Target, Integron from Sphingomonadales: MRISGCSSLLFLALAASLSGSLSAHPVEEPVRAPMVGLEGPASDACPGIGRVNGLEPRKGDLLRVRAEANEVAEVTDELAVSTLVWLCEADEDWQGIVYPKGEFQELGDCRVSSSLAEPEPYVGPCQFGWVQAKYVELVAG

Starting minibinder: QPTAEERAIYDRIIEALTGFIEELVRQMQELARRGAALNDPVFRRLQELYRPARRLRRAIRRLRMQ

Every structure here, and every gain, loss or neutral effect, is a computational estimate rather than a measurement.

## Candidate 1

Binder Ala32, in helix 1, rests against target Leu84. In the binder's loop, Ala37 grazes target Arg51, and Leu38 lies against target Arg51 and Glu137. Is Ala32Asp + Ala37Tyr + Leu38Asn predicted to improve on the starting design, the first incumbent?

Result: No, it is a large step backward. The binder cannot be placed reliably, so there are no new contacts to read. A charge beside target Leu84 and the loss of the loop's leucine are both plausible causes.

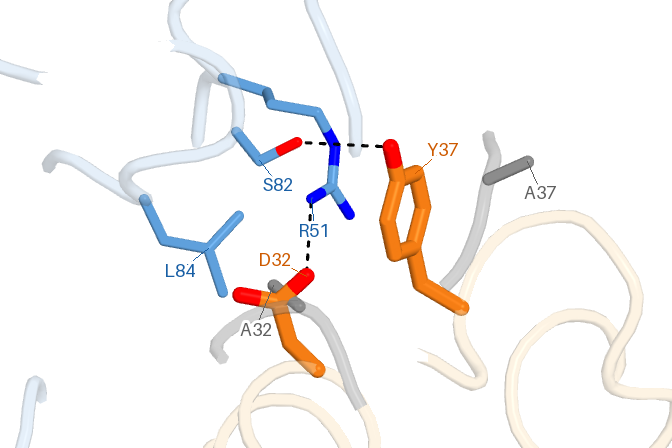
Ala32Asp and Ala37Tyr near target Arg51, Ser82 and Leu84, with old side chains gray, new ones orange and target residues blue. These views use one predicted model apiece and draw its polar contacts as dashes; the description keeps to bonds found in a majority of the models.

## Candidate 2

Binder Ile60, in helix 2, makes no lasting contact with the target. Is Ile60Val a gain, a loss or neutral for predicted binding?

Result: Neutral, and the incumbent stays. Valine does not engage the target either, which probably explains why trimming this side chain matters so little.

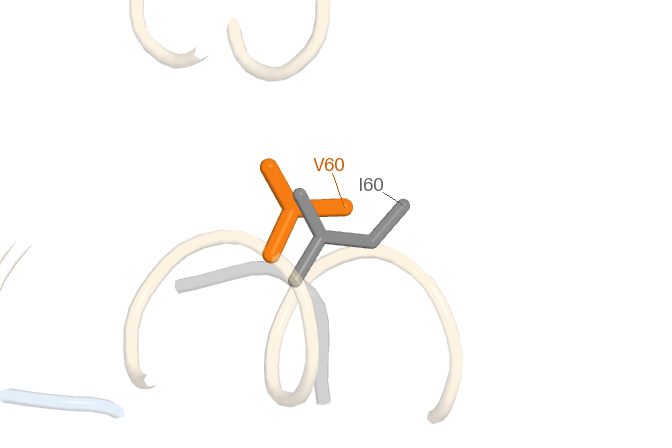
Ile60Val, with no target residue near enough to draw.

## Candidate 3

The backbone of binder Ala36, in the loop, hydrogen-bonds to target Arg51. On helix 2, binder Tyr50 meets target Ile49 and Ala140, and binder Arg57 forms a salt bridge with target Asp44. Is the modelled interaction likely to be reinforced by Ala36Glu + Tyr50Phe + Arg57Asn?

Result: No, likely undermined severely, with no dependable binding arrangement. Losing the tyrosine hydroxyl or the charge facing target Asp44 could contribute, but the changes cannot be separated.

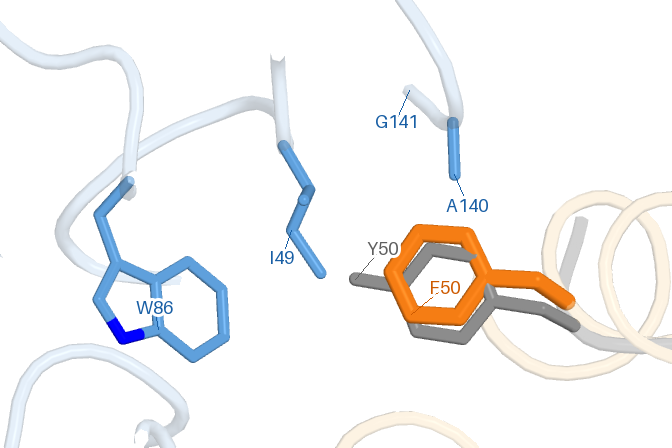
Tyr50Phe among target Ile49, Trp86, Ala140 and Gly141.

## Candidate 4

Binder Phe43, in helix 2, sits against target Val139. Is Phe43Tyr expected to bind better than the incumbent?

Result: No, it is a step backward. The tyrosine only brushes target Arg51, Leu84 and Val139, and binder Arg51 loses its hydrogen bond to the target's Val139 backbone. The added hydroxyl may fit poorly beside these nonpolar leucine and valine side chains.

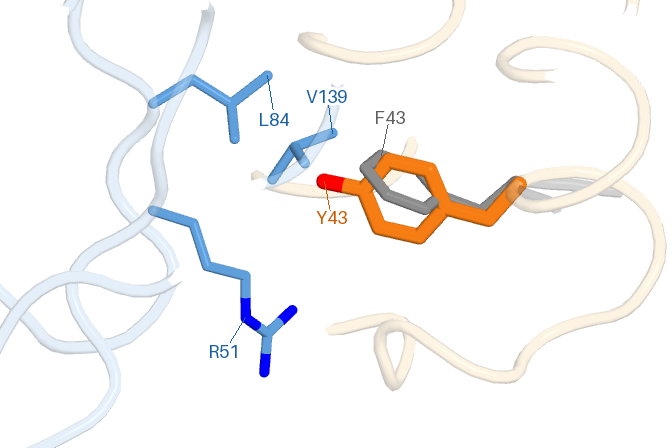
Phe43Tyr beside target Arg51, Leu84 and Val139.

## Candidate 5

Binder Ala32 contacts target Leu84 from helix 1. Should Ala32Ser be labelled a predicted gain, loss or neutral change?

Result: Gain, and this becomes the incumbent. Serine keeps the Leu84 contact and adds a hydrogen bond to the backbone of target Ser82, while binder Leu38 now also reaches target Val139. Serine seems small enough to fit where alanine does while offering the target backbone a polar partner.

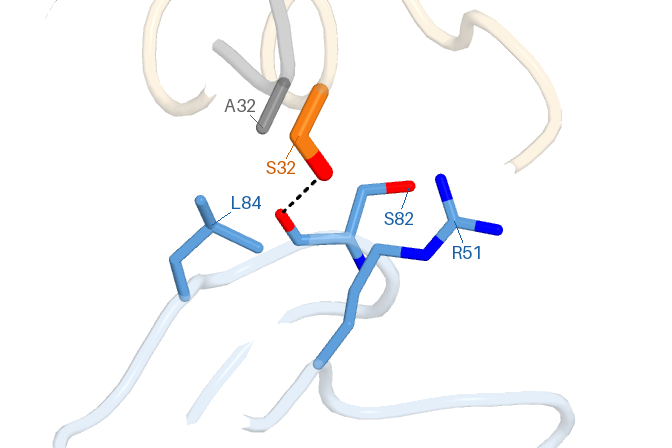
Ala32Ser with target Arg51, Ser82 and Leu84.

## Candidate 6

Binder Met28, in helix 1, skims target Ile49, Leu84 and Val139. Binder Leu38 contacts target Arg51, Glu137 and Val139, and binder Met65, at the end of helix 2, meets target Pro41 and Ala42. Is Met28Tyr + Leu38Trp + Met65Tyr a predicted improvement?

Result: No, it is far worse, and no trustworthy complex emerges. Bulky, rigid rings replace more adaptable side chains, so crowding is a reasonable guess, though its location is unknown.

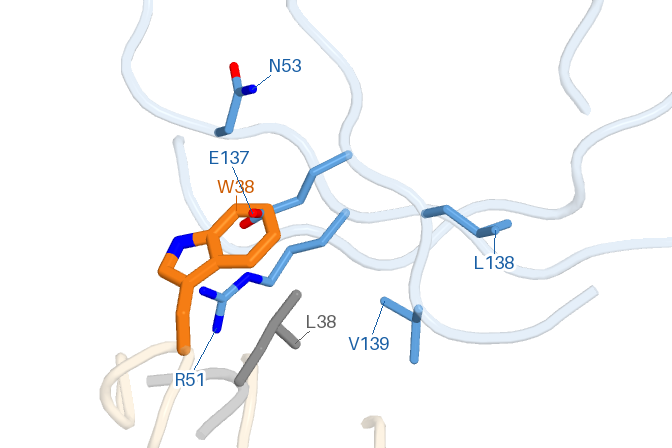
Leu38Trp, with the variant overlaid on the earlier design's pose, near target Arg51, Glu137 and Val139.

## Candidate 7

Binder Arg54, in helix 2, forms a salt bridge with target Asp44 and lies against target Pro47, hydrogen-bonding to its backbone. Is Arg54His a gain, a loss or neutral for computed binding?

Result: A large loss. Histidine hydrogen-bonds to target Asp44, but the salt bridge and the Pro47 contacts disappear, and contacts around target Val139 rearrange. In this incumbent, a shorter, mostly uncharged side chain apparently cannot replace arginine's reach and charge.

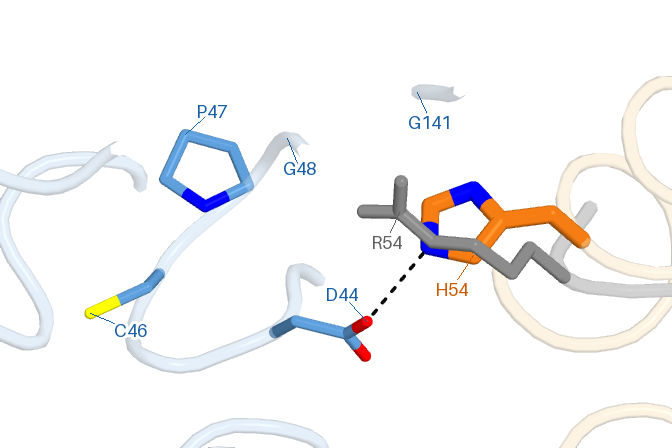
Arg54His near target Asp44, Pro47 and Gly48.

## Candidate 8

Binder Glu22, in helix 1, grazes target Gly108. Binder Leu38 lies against target Arg51, Glu137 and Val139, and binder Met65 against target Pro41 and Ala42. Is Glu22Ala + Leu38Tyr + Met65Arg expected to reinforce the interaction?

Result: No, it is expected to undermine it greatly. Alanine makes no stable contact, tyrosine only skims target Arg51 and Glu137, and arginine retains just target Pro41. Binder Ala36 also loses its hydrogen bond to target Arg51, suggesting that a disturbed loop is part of the cost.

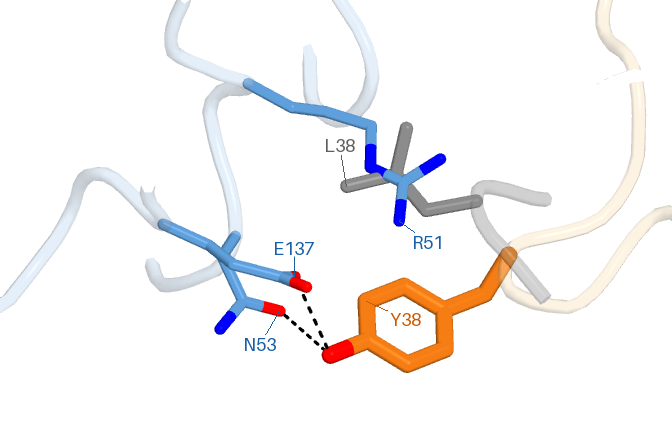
Leu38Tyr, with the old binder overlaid on the new pose, near target Arg51, Asn53 and Glu137.

## Candidate 9

Binder Arg61, in helix 2, pairs with the charge of target Asp44, hydrogen-bonds to the target backbone at Ala42 and Ser113, and touches target Ala42 and Ser115. Does Arg61Tyr improve predicted binding?

Result: No, it is a step backward. Tyrosine merely brushes target Pro41, and binder Met65 loses its hold on target Pro41 and Ala42. Arginine probably suits these target loops because it can complement an acid while donating hydrogen bonds in several directions.

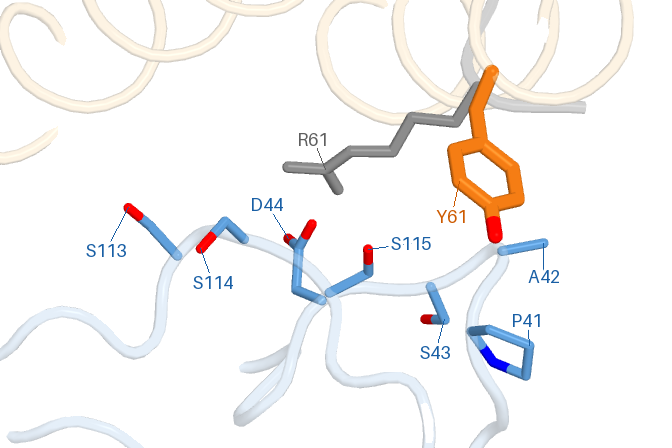
Arg61Tyr among target Pro41, Ala42, Asp44, Ser113 and Ser115.

## Candidate 10

Binder Gln29, in helix 1, touches target Leu107 and hydrogen-bonds to its backbone. Binder Leu38 and Phe43 share target Val139, the leucine also meeting target Arg51 and Glu137. Is Gln29Met + Leu38Tyr + Phe43Ser a predicted gain, loss or neutral change?

Result: A large loss, with the binder's position left uncertain. Methionine lacks glutamine's hydrogen-bond donor, serine removes nonpolar surface, and tyrosine may crowd the loop. Any of these could contribute.

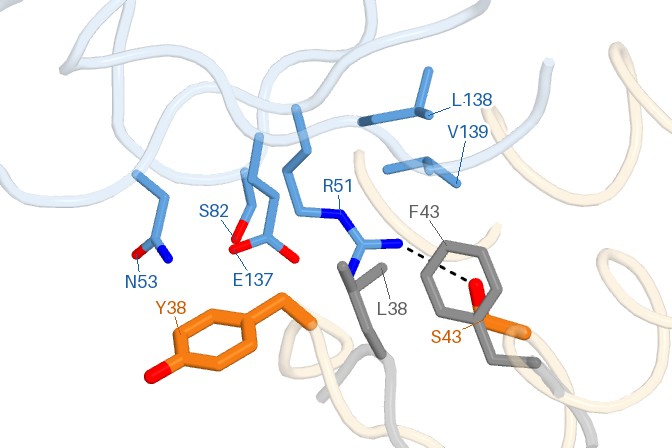
Leu38Tyr and Phe43Ser near target Arg51, Glu137 and Val139.

## Candidate 11

Binder Asp40, in the loop, has no lasting target contact. On helix 2, binder Arg51 hydrogen-bonds to the backbone of target Val139, and binder Arg57 pairs with target Asp44. Is Asp40Glu + Arg51Asn + Arg57Lys likely to reinforce the modelled interaction?

Result: Yes, likely reinforced, and all three changes enter the incumbent. Binder Glu40 remains unengaged, while Asn51 touches target Gly141 and hydrogen-bonds to its backbone. Binder Lys57 keeps the salt bridge and adds a hydrogen bond to the backbone of target Ser113.

Elsewhere, binder Tyr50 gains a hydrogen bond to the target's Pro47 backbone, while binder Arg54 gives up its bridge to target Asp44. The new backbone bonds may explain the gain, but no single change can be credited.

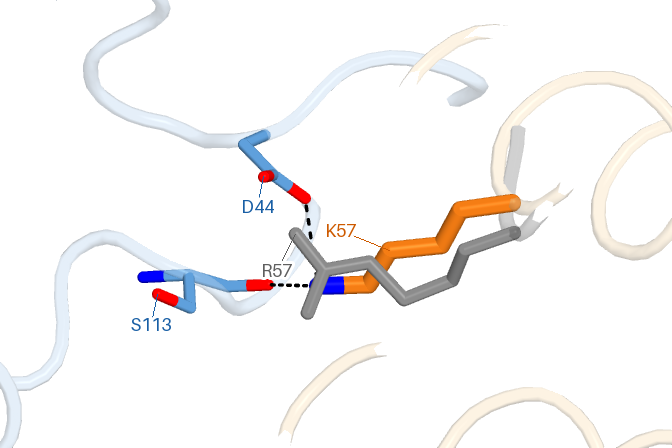
Arg57Lys with target Asp44 and Ser113.

## Candidate 12

Binder Arg26, in helix 1, forms a salt bridge with target Glu106. Binder Leu38 contacts target Arg51, Glu137 and Val139, and binder Asn51 hydrogen-bonds to target Gly141. Is Arg26Lys + Leu38Phe + Asn51Phe predicted to improve on the incumbent?

Result: No, it is a major step backward. Lysine preserves the bridge, but binder Phe38 only grazes target Arg51, and binder Phe51 touches target Gly141 without a hydrogen bond. Binder Ala36 and Tyr50 lose their hydrogen bonds too. The phenylalanines therefore look likelier causes than the lysine.

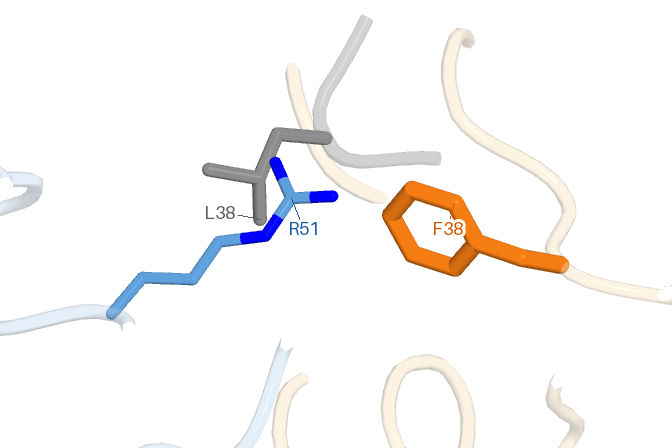
Leu38Phe beside target Arg51, with the old binder overlaid on the new pose.

## Candidate 13

Binder Glu22 touches target Gly108, and binder Phe43 touches target Val139. Binder Arg54 now pairs with target Glu39 while still holding target Pro47. Is Glu22Asp + Phe43Asp + Arg54Pro a gain, a loss or neutral for predicted binding?

Result: A large loss, leaving no reliable model of the complex. Proline may distort helix 2, and aspartate at binder position 43 would put a charge against nonpolar target Val139.

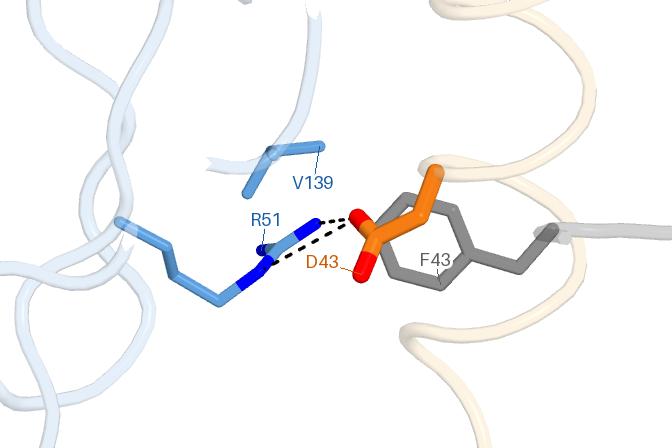
Phe43Asp near target Arg51 and Val139.

## Candidate 14

Binder Ser32 hydrogen-bonds to target Ser82 and touches target Leu84. Binder Phe43 and Gln47, both in helix 2, rest against target Val139. Is Ser32Leu + Phe43Lys + Gln47Tyr expected to reinforce the interaction?

Result: No, it is predicted to undermine it severely. Tyrosine keeps the Val139 contact, but lysine finds no stable partner and leucine only skims target Ser82 and Leu84. Binder Ala36 and Leu38 lose their contacts with target Arg51. Extra bulk at position 32 or charge at 43 may unseat the loop between them.

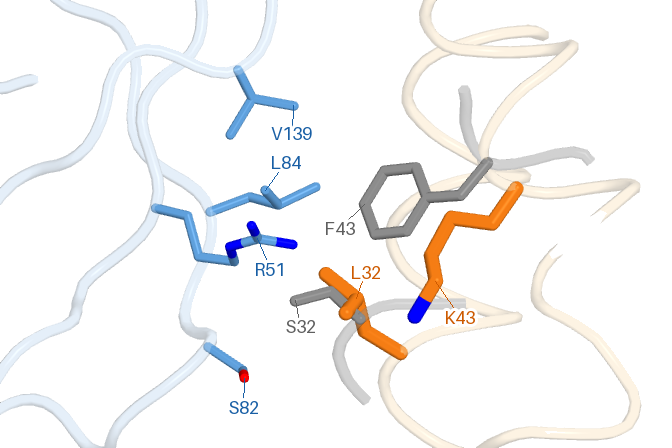
Ser32Leu and Phe43Lys with target Arg51, Ser82, Leu84 and Val139.

## Candidate 15

Binder Glu22 touches target Gly108, binder Gln47 touches target Val139, and binder Arg54 engages target Glu39 and Pro47. Is Glu22Leu + Gln47Met + Arg54His a predicted improvement over the incumbent?

Result: Yes, an improvement, and all three changes carry forward. Leucine reaches target Trp86 as well as Gly108, methionine lies against target Val139, and histidine sits on target Asp44 and Pro47. Better nonpolar contact is a plausible reason.

Arg54His alone is very costly in candidate 7, where it removes a salt bridge to target Asp44. Here the arginine has already lost that bridge, which may make histidine tolerable without making it the source of the gain.

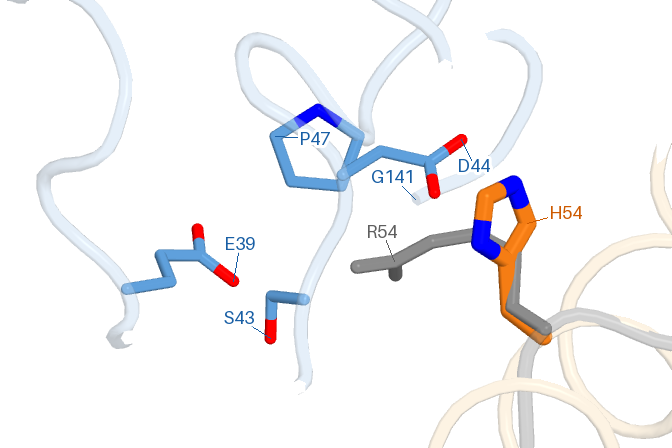
Arg54His among target Glu39, Asp44 and Pro47.

## Candidate 16

From the loop, binder Leu38 still contacts target Arg51, Glu137 and Val139. Should Leu38Ala be labelled a gain, a loss or neutral for computed binding?

Result: Loss. Alanine makes no lasting contact, binder Met28 loses target Val139, and binder Gln29 and Ser32 lose target Leu84. A new salt bridge from binder Glu40 to target Arg51 does not compensate. This isolated change suggests that leucine both covers its own patch and helps seat helix 1.

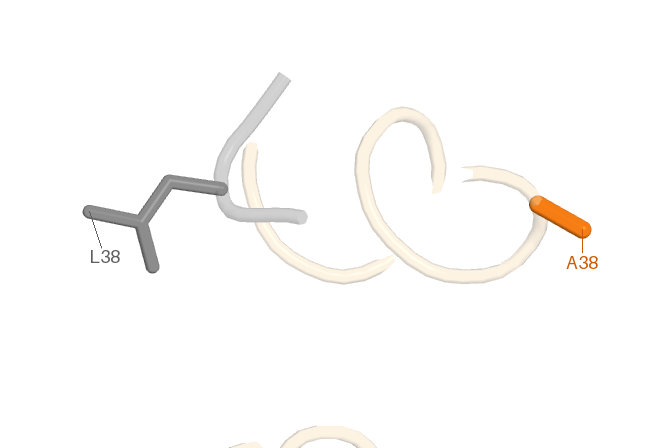
Leu38Ala, with the old binder overlaid on the new pose and no target residue near enough to draw.

## Candidate 17

Binder Leu38 meets target Arg51, Glu137 and Val139, and binder His54 meets target Asp44 and Pro47. Binder Arg61 pairs with target Asp44 and hydrogen-bonds to the target backbone at Ala42, Ser43 and Ser113. Is Leu38Glu + His54Arg + Arg61Val likely to reinforce predicted binding?

Result: No, likely undermined by a wide margin. The restored arginine engages target Glu39 and Pro47, but glutamate finds no stable partner and valine keeps only a contact with target Ala42. Losing both the loop's packing and the polar network at binder position 61 probably accounts for the decline.

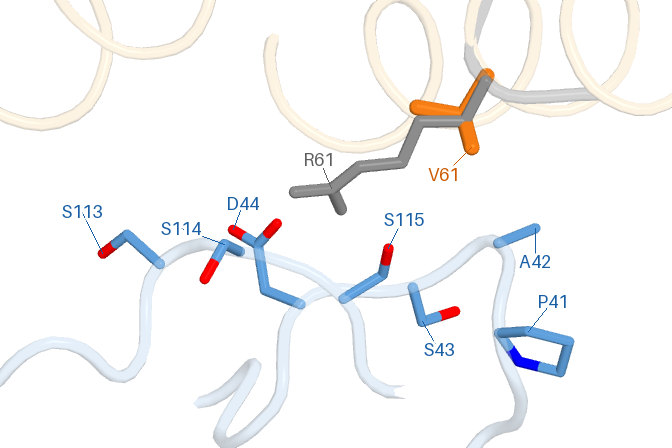
Arg61Val near target Ala42, Ser43, Asp44 and Ser113.

## Candidate 18

Binder Tyr50 lies against target Ile49, Ala140 and Gly141 and hydrogen-bonds to the backbone of target Pro47. Is Tyr50Met expected to bind better than the incumbent?

Result: No, it is a step backward. Methionine retains only target Ala140, and binder Ser32 loses its contacts with target Ser82 and Leu84. Tyrosine's broad ring and hydroxyl seem to span this site in a way that a flexible nonpolar chain cannot.

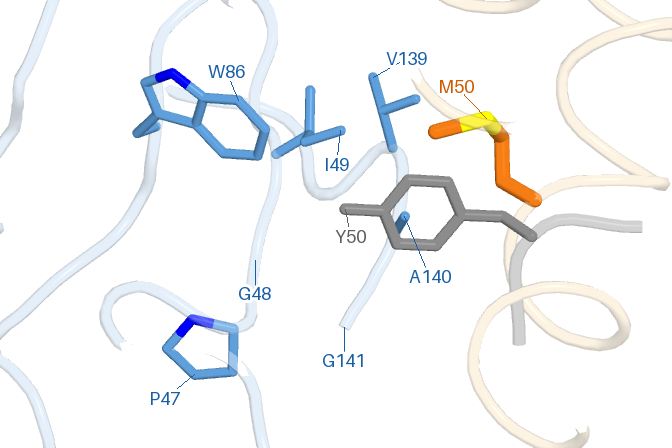
Tyr50Met among target Pro47, Ile49, Ala140 and Gly141.

## Candidate 19

Binder His54 rests on target Asp44 and Pro47. Is His54Met a gain, a loss or neutral for predicted binding?

Result: Neutral, so the incumbent keeps histidine. Methionine touches the same target residues, suggesting that in this setting the position supplies surface contact more than a particular polar group.

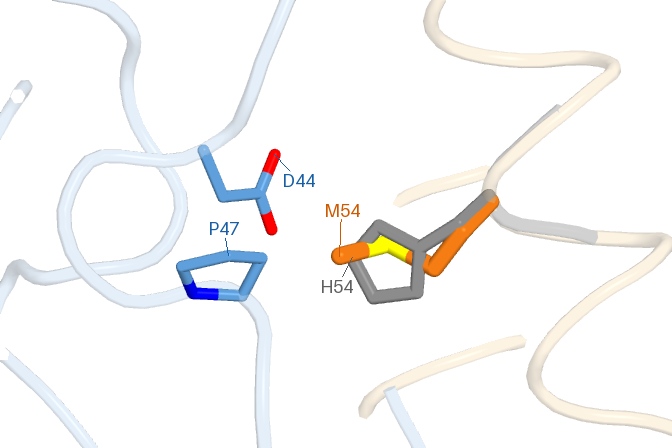
His54Met with target Asp44 and Pro47.

## What the target favors

The best design is candidate 15, which is predicted to bind far better than the starting minibinder. It carries Glu22Leu + Ala32Ser + Asp40Glu + Gln47Met + Arg51Asn + Arg54His + Arg57Lys.

Final sequence: QPTAEERAIYDRIIEALTGFILELVRQMQELSRRGAALNEPVFRRLMELYNPAHRLKRAIRRLRMQ

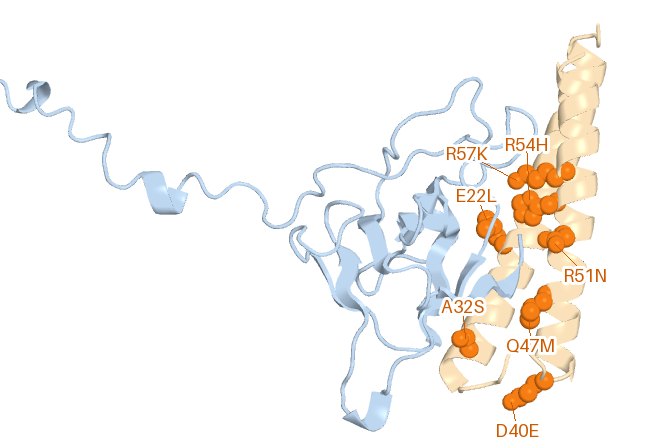
The final complex, with the target pale blue, the binder pale orange and side chains that differ from the start as orange spheres.

Against the target's strands, the predictions favor closely fitted side chains. Binder position 32 does best with a small hydrogen-bonding serine beside target Ser82 and Leu84. Position 38 favors leucine against target Arg51, Glu137 and Val139, and position 50 favors tyrosine, spanning target Pro47, Ile49 and Ala140. Nonpolar Leu22 and Met47 and polar Asn51 on the binder also appear suitable, though each is supported only as part of a group of changes.

Around target Asp44 and the neighboring loop backbones, the predictions favor positively charged hydrogen-bond donors: arginine at binder position 61 and, less certainly, lysine at 57. Binder position 54 depends on context. It favors arginine while that residue bridges to target Asp44, but accepts histidine or methionine in the final design.

The predictions argue against shrinking binder Leu38, swapping Tyr50 for methionine, giving up Arg61, or adding a hydroxyl to Phe43. Rings or polar groups at binder position 38, bulk or charge at 32, charge at 43 and proline at 54 also look best avoided, although that evidence comes only from combined changes.